Scientist: The target is a bacterial protein with a cyclophilin-like domain. Its site combines strands, a short helical turn and a loop rich in serine and glycine, and the design facing it is an 85-residue helical minibinder.

Target sequence: MKNIIKIVLSLVMCFFLWGCQNQTEPNRTSTTQTQDHQETVEQDVTSKESKKISVTSNGQITIFELNDSQAANSLYEQLPLTIEVENYSDNEKIFYPPVDLTMTDAVSANAVTGTLAYYEPWTDVVMFYEDFGSASGLYELGQAISGSEYIEDMSGTIEIEVYLE

Starting binder: MLVLTAEEERKLLYRAGRQPPAAQEEFYEAVLRRFVELGRGGLTVDEVAYEYQMRFARAYKARKRRGLPVDVETTEELMEEVLAQ

Colleague: Both structures and outcomes here are computed, not measured, with each effect on binding judged from a model of the interface.

Scientist: The first round changes the binder's aspartate 46 to leucine and tyrosine 50 to isoleucine, both in helix 3. What happens?

Colleague: The pair is predicted to weaken binding greatly. In the parent sequence, meaning the best design so far, Asp46 hydrogen-bonds to target Ser136, while Tyr50 bonds to target Glu120 and rests against Pro121, Ser136 and Gly137. The variant has no reliable placement, but neither new side chain can make those bonds, which may explain the loss.

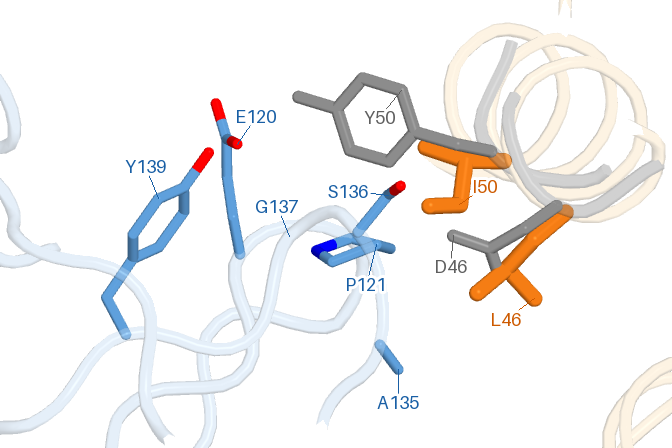
Aspartate 46 to leucine and tyrosine 50 to isoleucine are overlaid on the parent pose near target Glu120, Pro121 and Ser136, with old side chains gray, new ones orange and target residues blue. The close-ups each come from a single predicted structure, whose polar contacts are dashed; the text goes by what most predictions agree on, which may be fewer bonds.

Scientist: What about alanine 57 to tryptophan, further along helix 3?

Colleague: It is disfavored by the calculation. Ala57 sits against target Trp122, where a bulky indole may not fit, though the variant's position is too uncertain to show that.

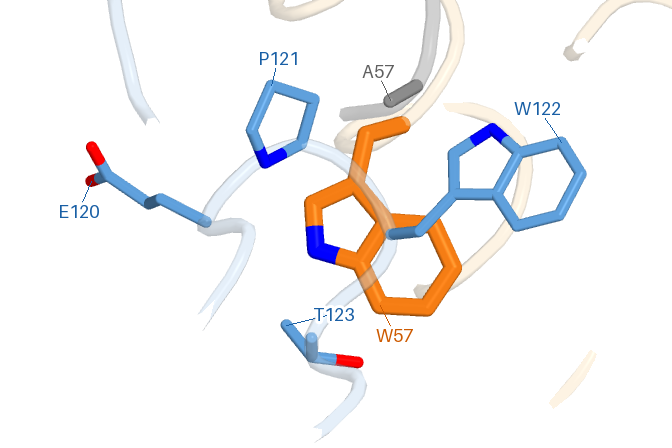
Alanine 57 to tryptophan is shown beside target Pro121, Trp122 and Thr123.

Scientist: And glutamate 7 to lysine in helix 1, with aspartate 46 to proline?

Colleague: Together they are predicted to impair binding. Glu7 has no lasting target contact, whereas proline removes the carboxylate facing target Ser136 and could distort helix 3. That makes position 46 the likelier cause, but the changes come together and yield no dependable arrangement.

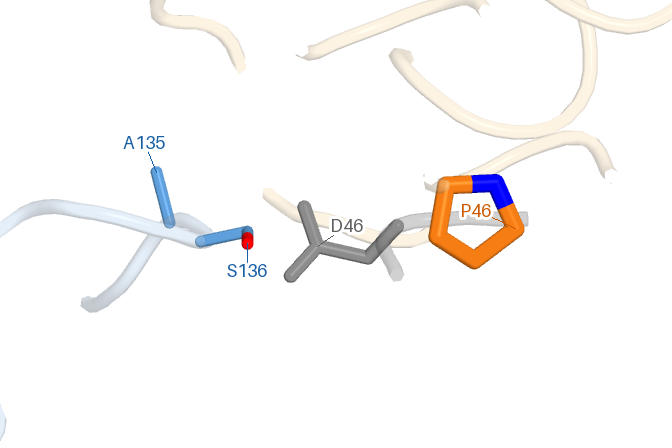
Aspartate 46 to proline appears with target Ala135 and Ser136.

Scientist: How does arginine 15 to histidine, in helix 1, fare?

Colleague: It is predicted to strengthen binding greatly and joins the parent sequence. Arg15 hydrogen-bonds to target Tyr119 and the Ser136 backbone. His15 gives up Ser136, keeps the Tyr119 bond and also lies against that tyrosine. The binder shifts: its Lys11 bonds to target Ser134, its Tyr14 and Asp46 meet target Ala135, and its Arg18 loses a backbone bond to target Trp122. The compact ring may let it settle better against the loop.

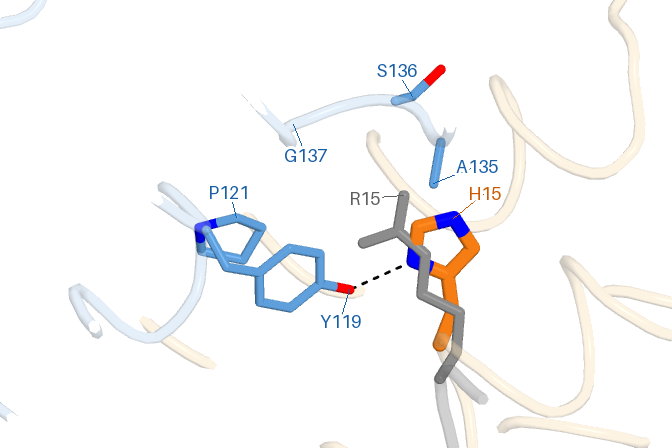
Arginine 15 to histidine is shown among target Tyr119, Ala135 and Ser136.

Scientist: Next is arginine 18 to glutamine, also in helix 1.

Colleague: That is predicted to be very harmful. Arg18 lies against target Tyr88 and Tyr119 and forms salt bridges with Glu92 and Asp124. The variant cannot be placed with confidence, but a shorter, neutral glutamine cannot supply that charge pairing.

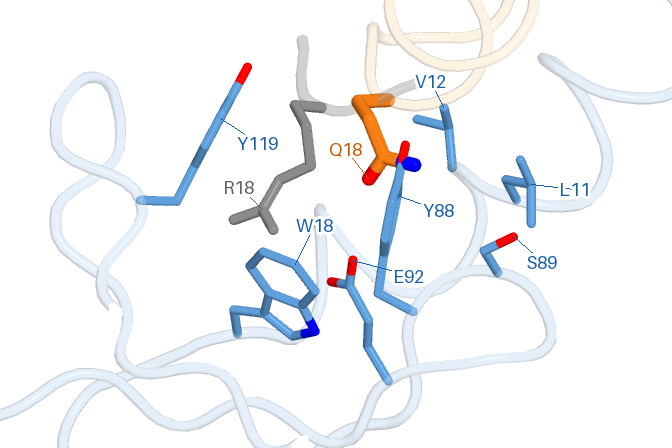
Arginine 18 to glutamine is overlaid on the parent pose near target Tyr88, Glu92 and Tyr119.

Scientist: Suppose we take arginine 18 to tryptophan, with aspartate 46 to leucine?

Colleague: The calculation strongly disfavors them. Trp18 contacts target Tyr88, Ile94, Tyr119, Trp122 and Asp124, but the salt bridges are gone. Leu46 only grazes target Ser136, without the aspartate's hydrogen bonds. Aromatic packing apparently cannot make up for the combined polar losses, although each change's share is unknown.

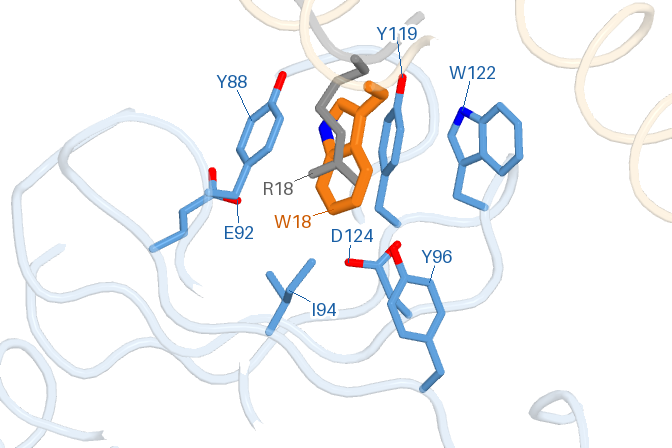
Arginine 18 to tryptophan appears among target Tyr88, Glu92, Tyr119, Trp122 and Asp124.

Scientist: What of histidine 15 to isoleucine, with glutamine 53 to phenylalanine in helix 3?

Colleague: Binding is predicted to weaken sharply. His15 and Gln53 both hydrogen-bond to target Tyr119, which neither hydrophobic replacement can do. Leaving its hydroxyl without those partners is a plausible cost, though there is no trustworthy model of the new contacts.

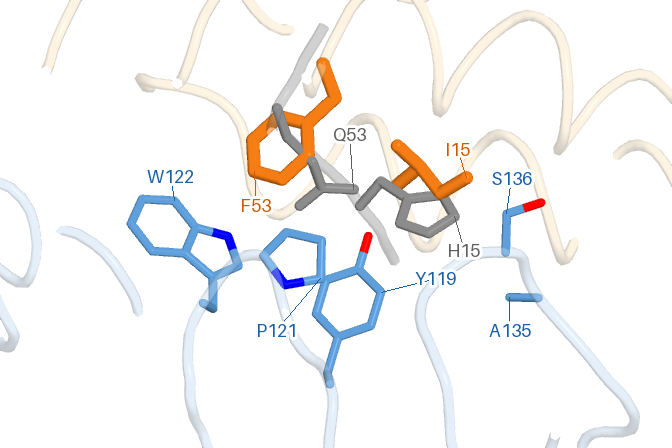
Histidine 15 to isoleucine and glutamine 53 to phenylalanine are drawn with target Tyr119, Pro121 and Trp122.

Scientist: Then comes leucine 12 to isoleucine in helix 1, with aspartate 46 to alanine.

Colleague: This round is predicted to impair binding severely. Neither residue at position 12 holds a target contact. Ala46 merely brushes target Ser136, and as the binder moves, its Lys11 loses the bond to target Ser134. I infer that the loosened hold on this loop is responsible.

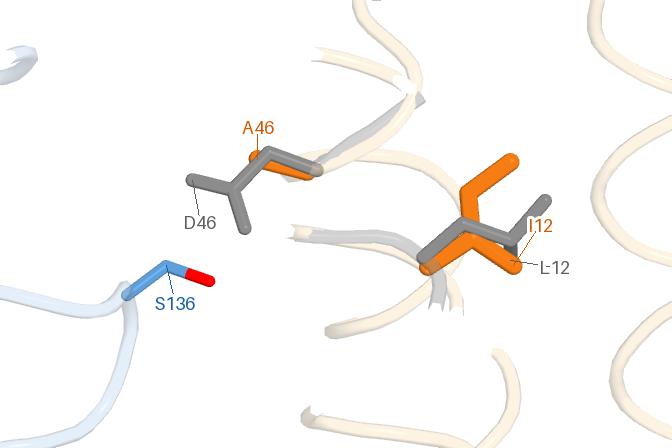
Leucine 12 to isoleucine and aspartate 46 to alanine are shown with target Ser136, the old binder overlaid on the new pose.

Scientist: What does arginine 18 to glutamate do?

Colleague: It is strongly disfavored by the calculation. The salt bridges and tyrosine packing disappear, the binder shifts, and Glu18 finds no stable partner. Target Glu92 and Asp124 probably repel it. Since neutral glutamine also fares badly, losing the arginine seems costly even without repulsion.

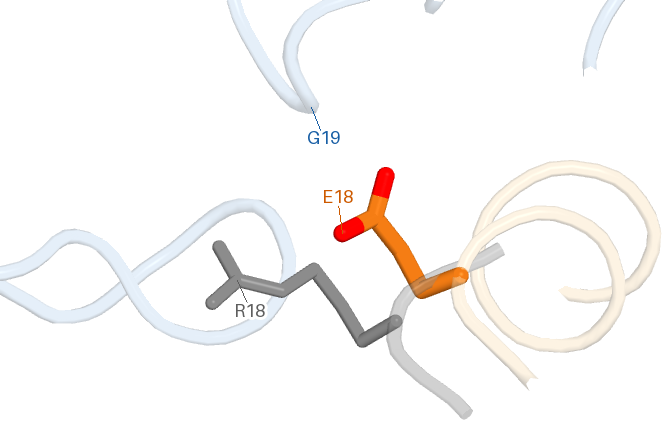
Arginine 18 to glutamate is shown near target Gly19, the old binder overlaid on the new pose.

Scientist: And proline 21 to valine, at the start of helix 2?

Colleague: It is predicted to be harmless, with no gain, so Pro21 stays. Neither residue engages the target consistently. In the shifted pose, binder Arg10 bonds to the target Ser134 backbone, and target Trp122 trades its contacts with binder Gln19 for bonds to Gln53 and the Arg18 backbone. These exchanges may cancel out.

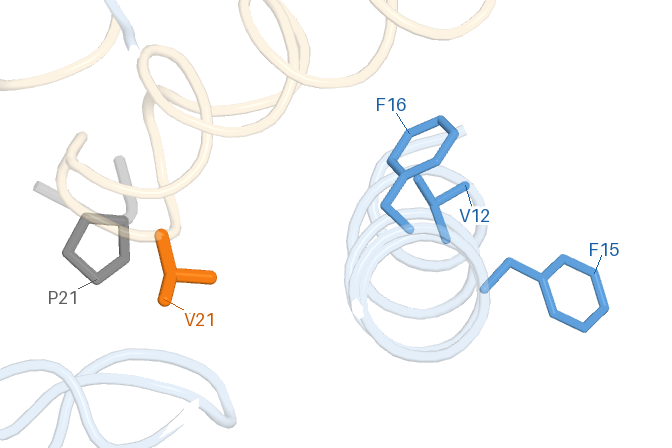
Proline 21 to valine appears near target Val12, Phe15 and Phe16.

Scientist: How about proline 20 to tyrosine, in the loop after helix 1, with glutamine 53 to glutamate?

Colleague: The pair is predicted to improve binding, and both enter the parent sequence. Pro20 leans on target Trp122, whereas Tyr20 has no persistent contact. Glu53 still lies against target Tyr119 and Pro121, but now touches Trp122 and hydrogen-bonds to it instead of Tyr119. With the binder repositioned, its Arg18 meets Trp122 as its Gln19 lets go, its Lys61 bonds to target Thr123, and its Arg10 bonds to the target Ser134 backbone. A carboxylate suits an indole NH, but a similar bond accompanies no gain in the previous round, and neither change can take the credit alone.

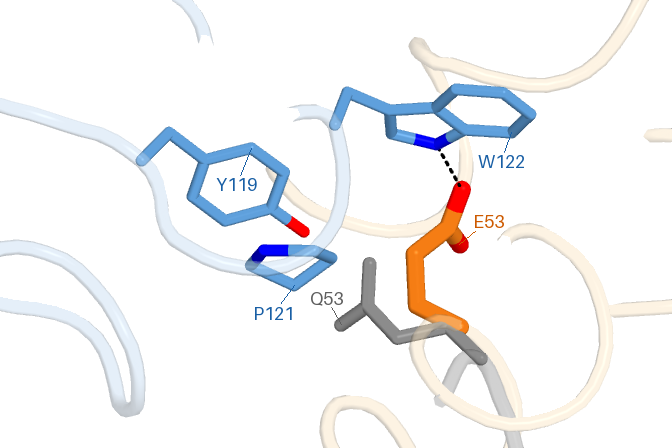
Glutamine 53 to glutamate is shown with target Tyr119, Pro121 and Trp122, the old binder overlaid on the new pose.

Scientist: Now take glutamine 19 to leucine in that loop, with valine 48 to isoleucine in helix 3.

Colleague: Predicted binding is about the same, and neither is kept. Leu19 skims target Trp122, where Gln19 now has no steady hold, and position 48 remains uninvolved. Binder Glu53 gains a bond to target Tyr119 but loses its Trp122 packing, while the Arg18 backbone loses its bond to target Tyr88.

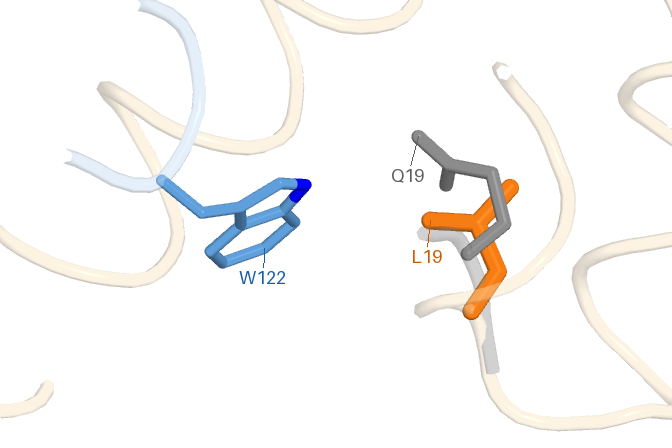
Glutamine 19 to leucine is drawn beside target Trp122.

Scientist: What follows from lysine 64 to alanine, in helix 3?

Colleague: The calculation is indifferent, so the parent sequence stands. The pose moves, but neither side chain makes a regular target contact, so there is presumably little to lose.

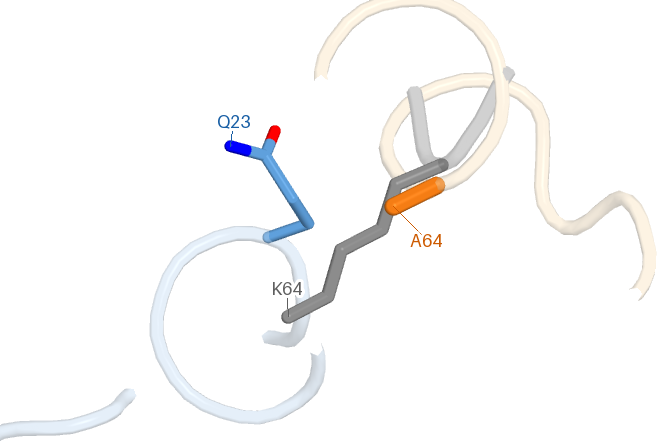
Lysine 64 to alanine is shown near target Gln23, the old binder overlaid on the new pose.

Scientist: And glutamine 19 to leucine by itself?

Colleague: It is predicted to be neutral and is not adopted. Leucine again adds only a glancing touch on target Trp122. Binder His15 moves its packing from target Tyr119 to Ser136, Glu53 makes the same trade as with the paired change, and Lys61 loses its bond to target Thr123.

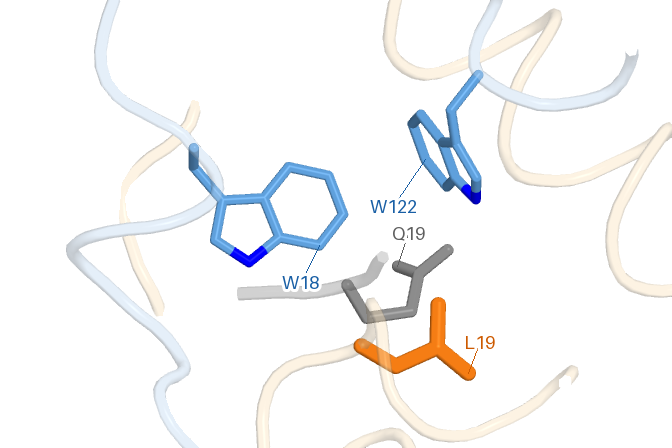
Glutamine 19 to leucine appears with target Trp18 and Trp122.

Scientist: What about glutamate 26 to arginine, in helix 2?

Colleague: The charge reversal is predicted to be harmless but no help, so Glu26 stays. Although the binder shifts, neither residue settles against the target, which probably explains the tolerance.

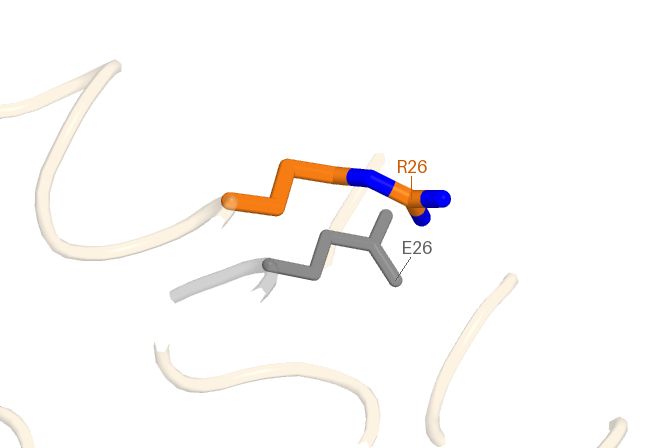
Glutamate 26 to arginine is shown with no target residue close enough to draw.

Scientist: How does arginine 10 to glycine, in helix 1, turn out?

Colleague: It is predicted to weaken binding. Arg10 rests on target Phe132 and hydrogen-bonds to the backbone of Phe132 and Ser134, while glycine does none of this. Binder Tyr14, His15 and Arg18 also lose some packing, and new contacts, including a bond from Lys11 to the target Ser134 backbone, apparently fail to compensate. Glycine may loosen the helix as well.

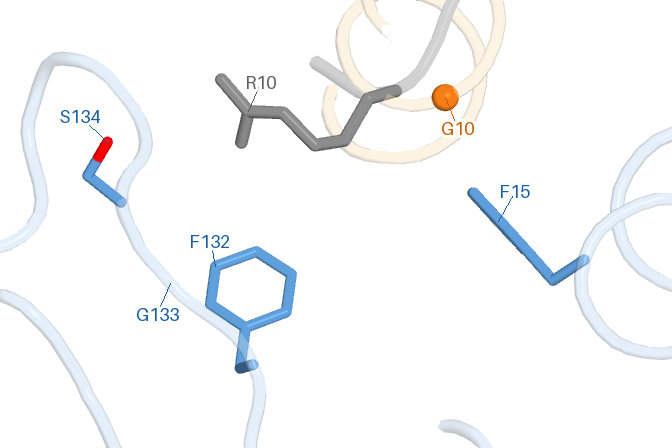
Arginine 10 to glycine is shown beside target Phe132, Gly133 and Ser134.

Scientist: Which design comes out best overall?

Colleague: The one carrying arginine 15 to histidine, proline 20 to tyrosine and glutamine 53 to glutamate. Its interface is confidently modelled, and it is predicted to bind far better than the start.

Final binder: MLVLTAEEERKLLYHAGRQYPAAQEEFYEAVLRRFVELGRGGLTVDEVAYEYEMRFARAYKARKRRGLPVDVETTEELMEEVLAQ

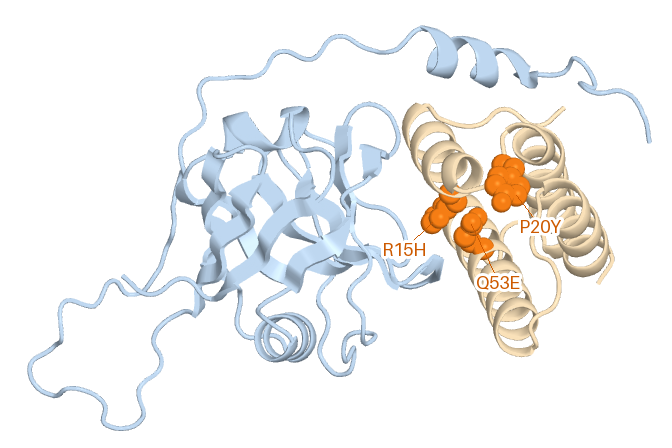
The whole final complex is shown with the target pale blue, the binder pale orange and the side chains that differ from the start as orange spheres.

Scientist: So what does this target want from a binder?

Colleague: On helix 1, the predictions favor arginine at 18, pairing with target Glu92 and Asp124 among aromatic rings, and histidine over arginine at 15, against target Tyr119. They also favor Arg10 reaching the backbone of the target loop. Binder Tyr14 contacts target Tyr88, Glu92, Tyr119 and Phe132, though no round tests it.

On helix 3, they favor Asp46 at target Ser136, Tyr50 at target Glu120 and Pro121, and Glu53 at target Trp122, the last together with Tyr20 in the binder loop. All of these preferences rest on paired changes. Small Ala57 is preferred to tryptophan where binder Phe56, Tyr60 and Lys61 already surround Trp122.

The predictions argue against removing the positive charge at 18, stripping the side chain from 10, or trading hydrogen-bonding interface residues for hydrophobic ones. The changes tried at 19, 21, 26, 48 and 64, which have little target contact, leave predicted binding about where it is.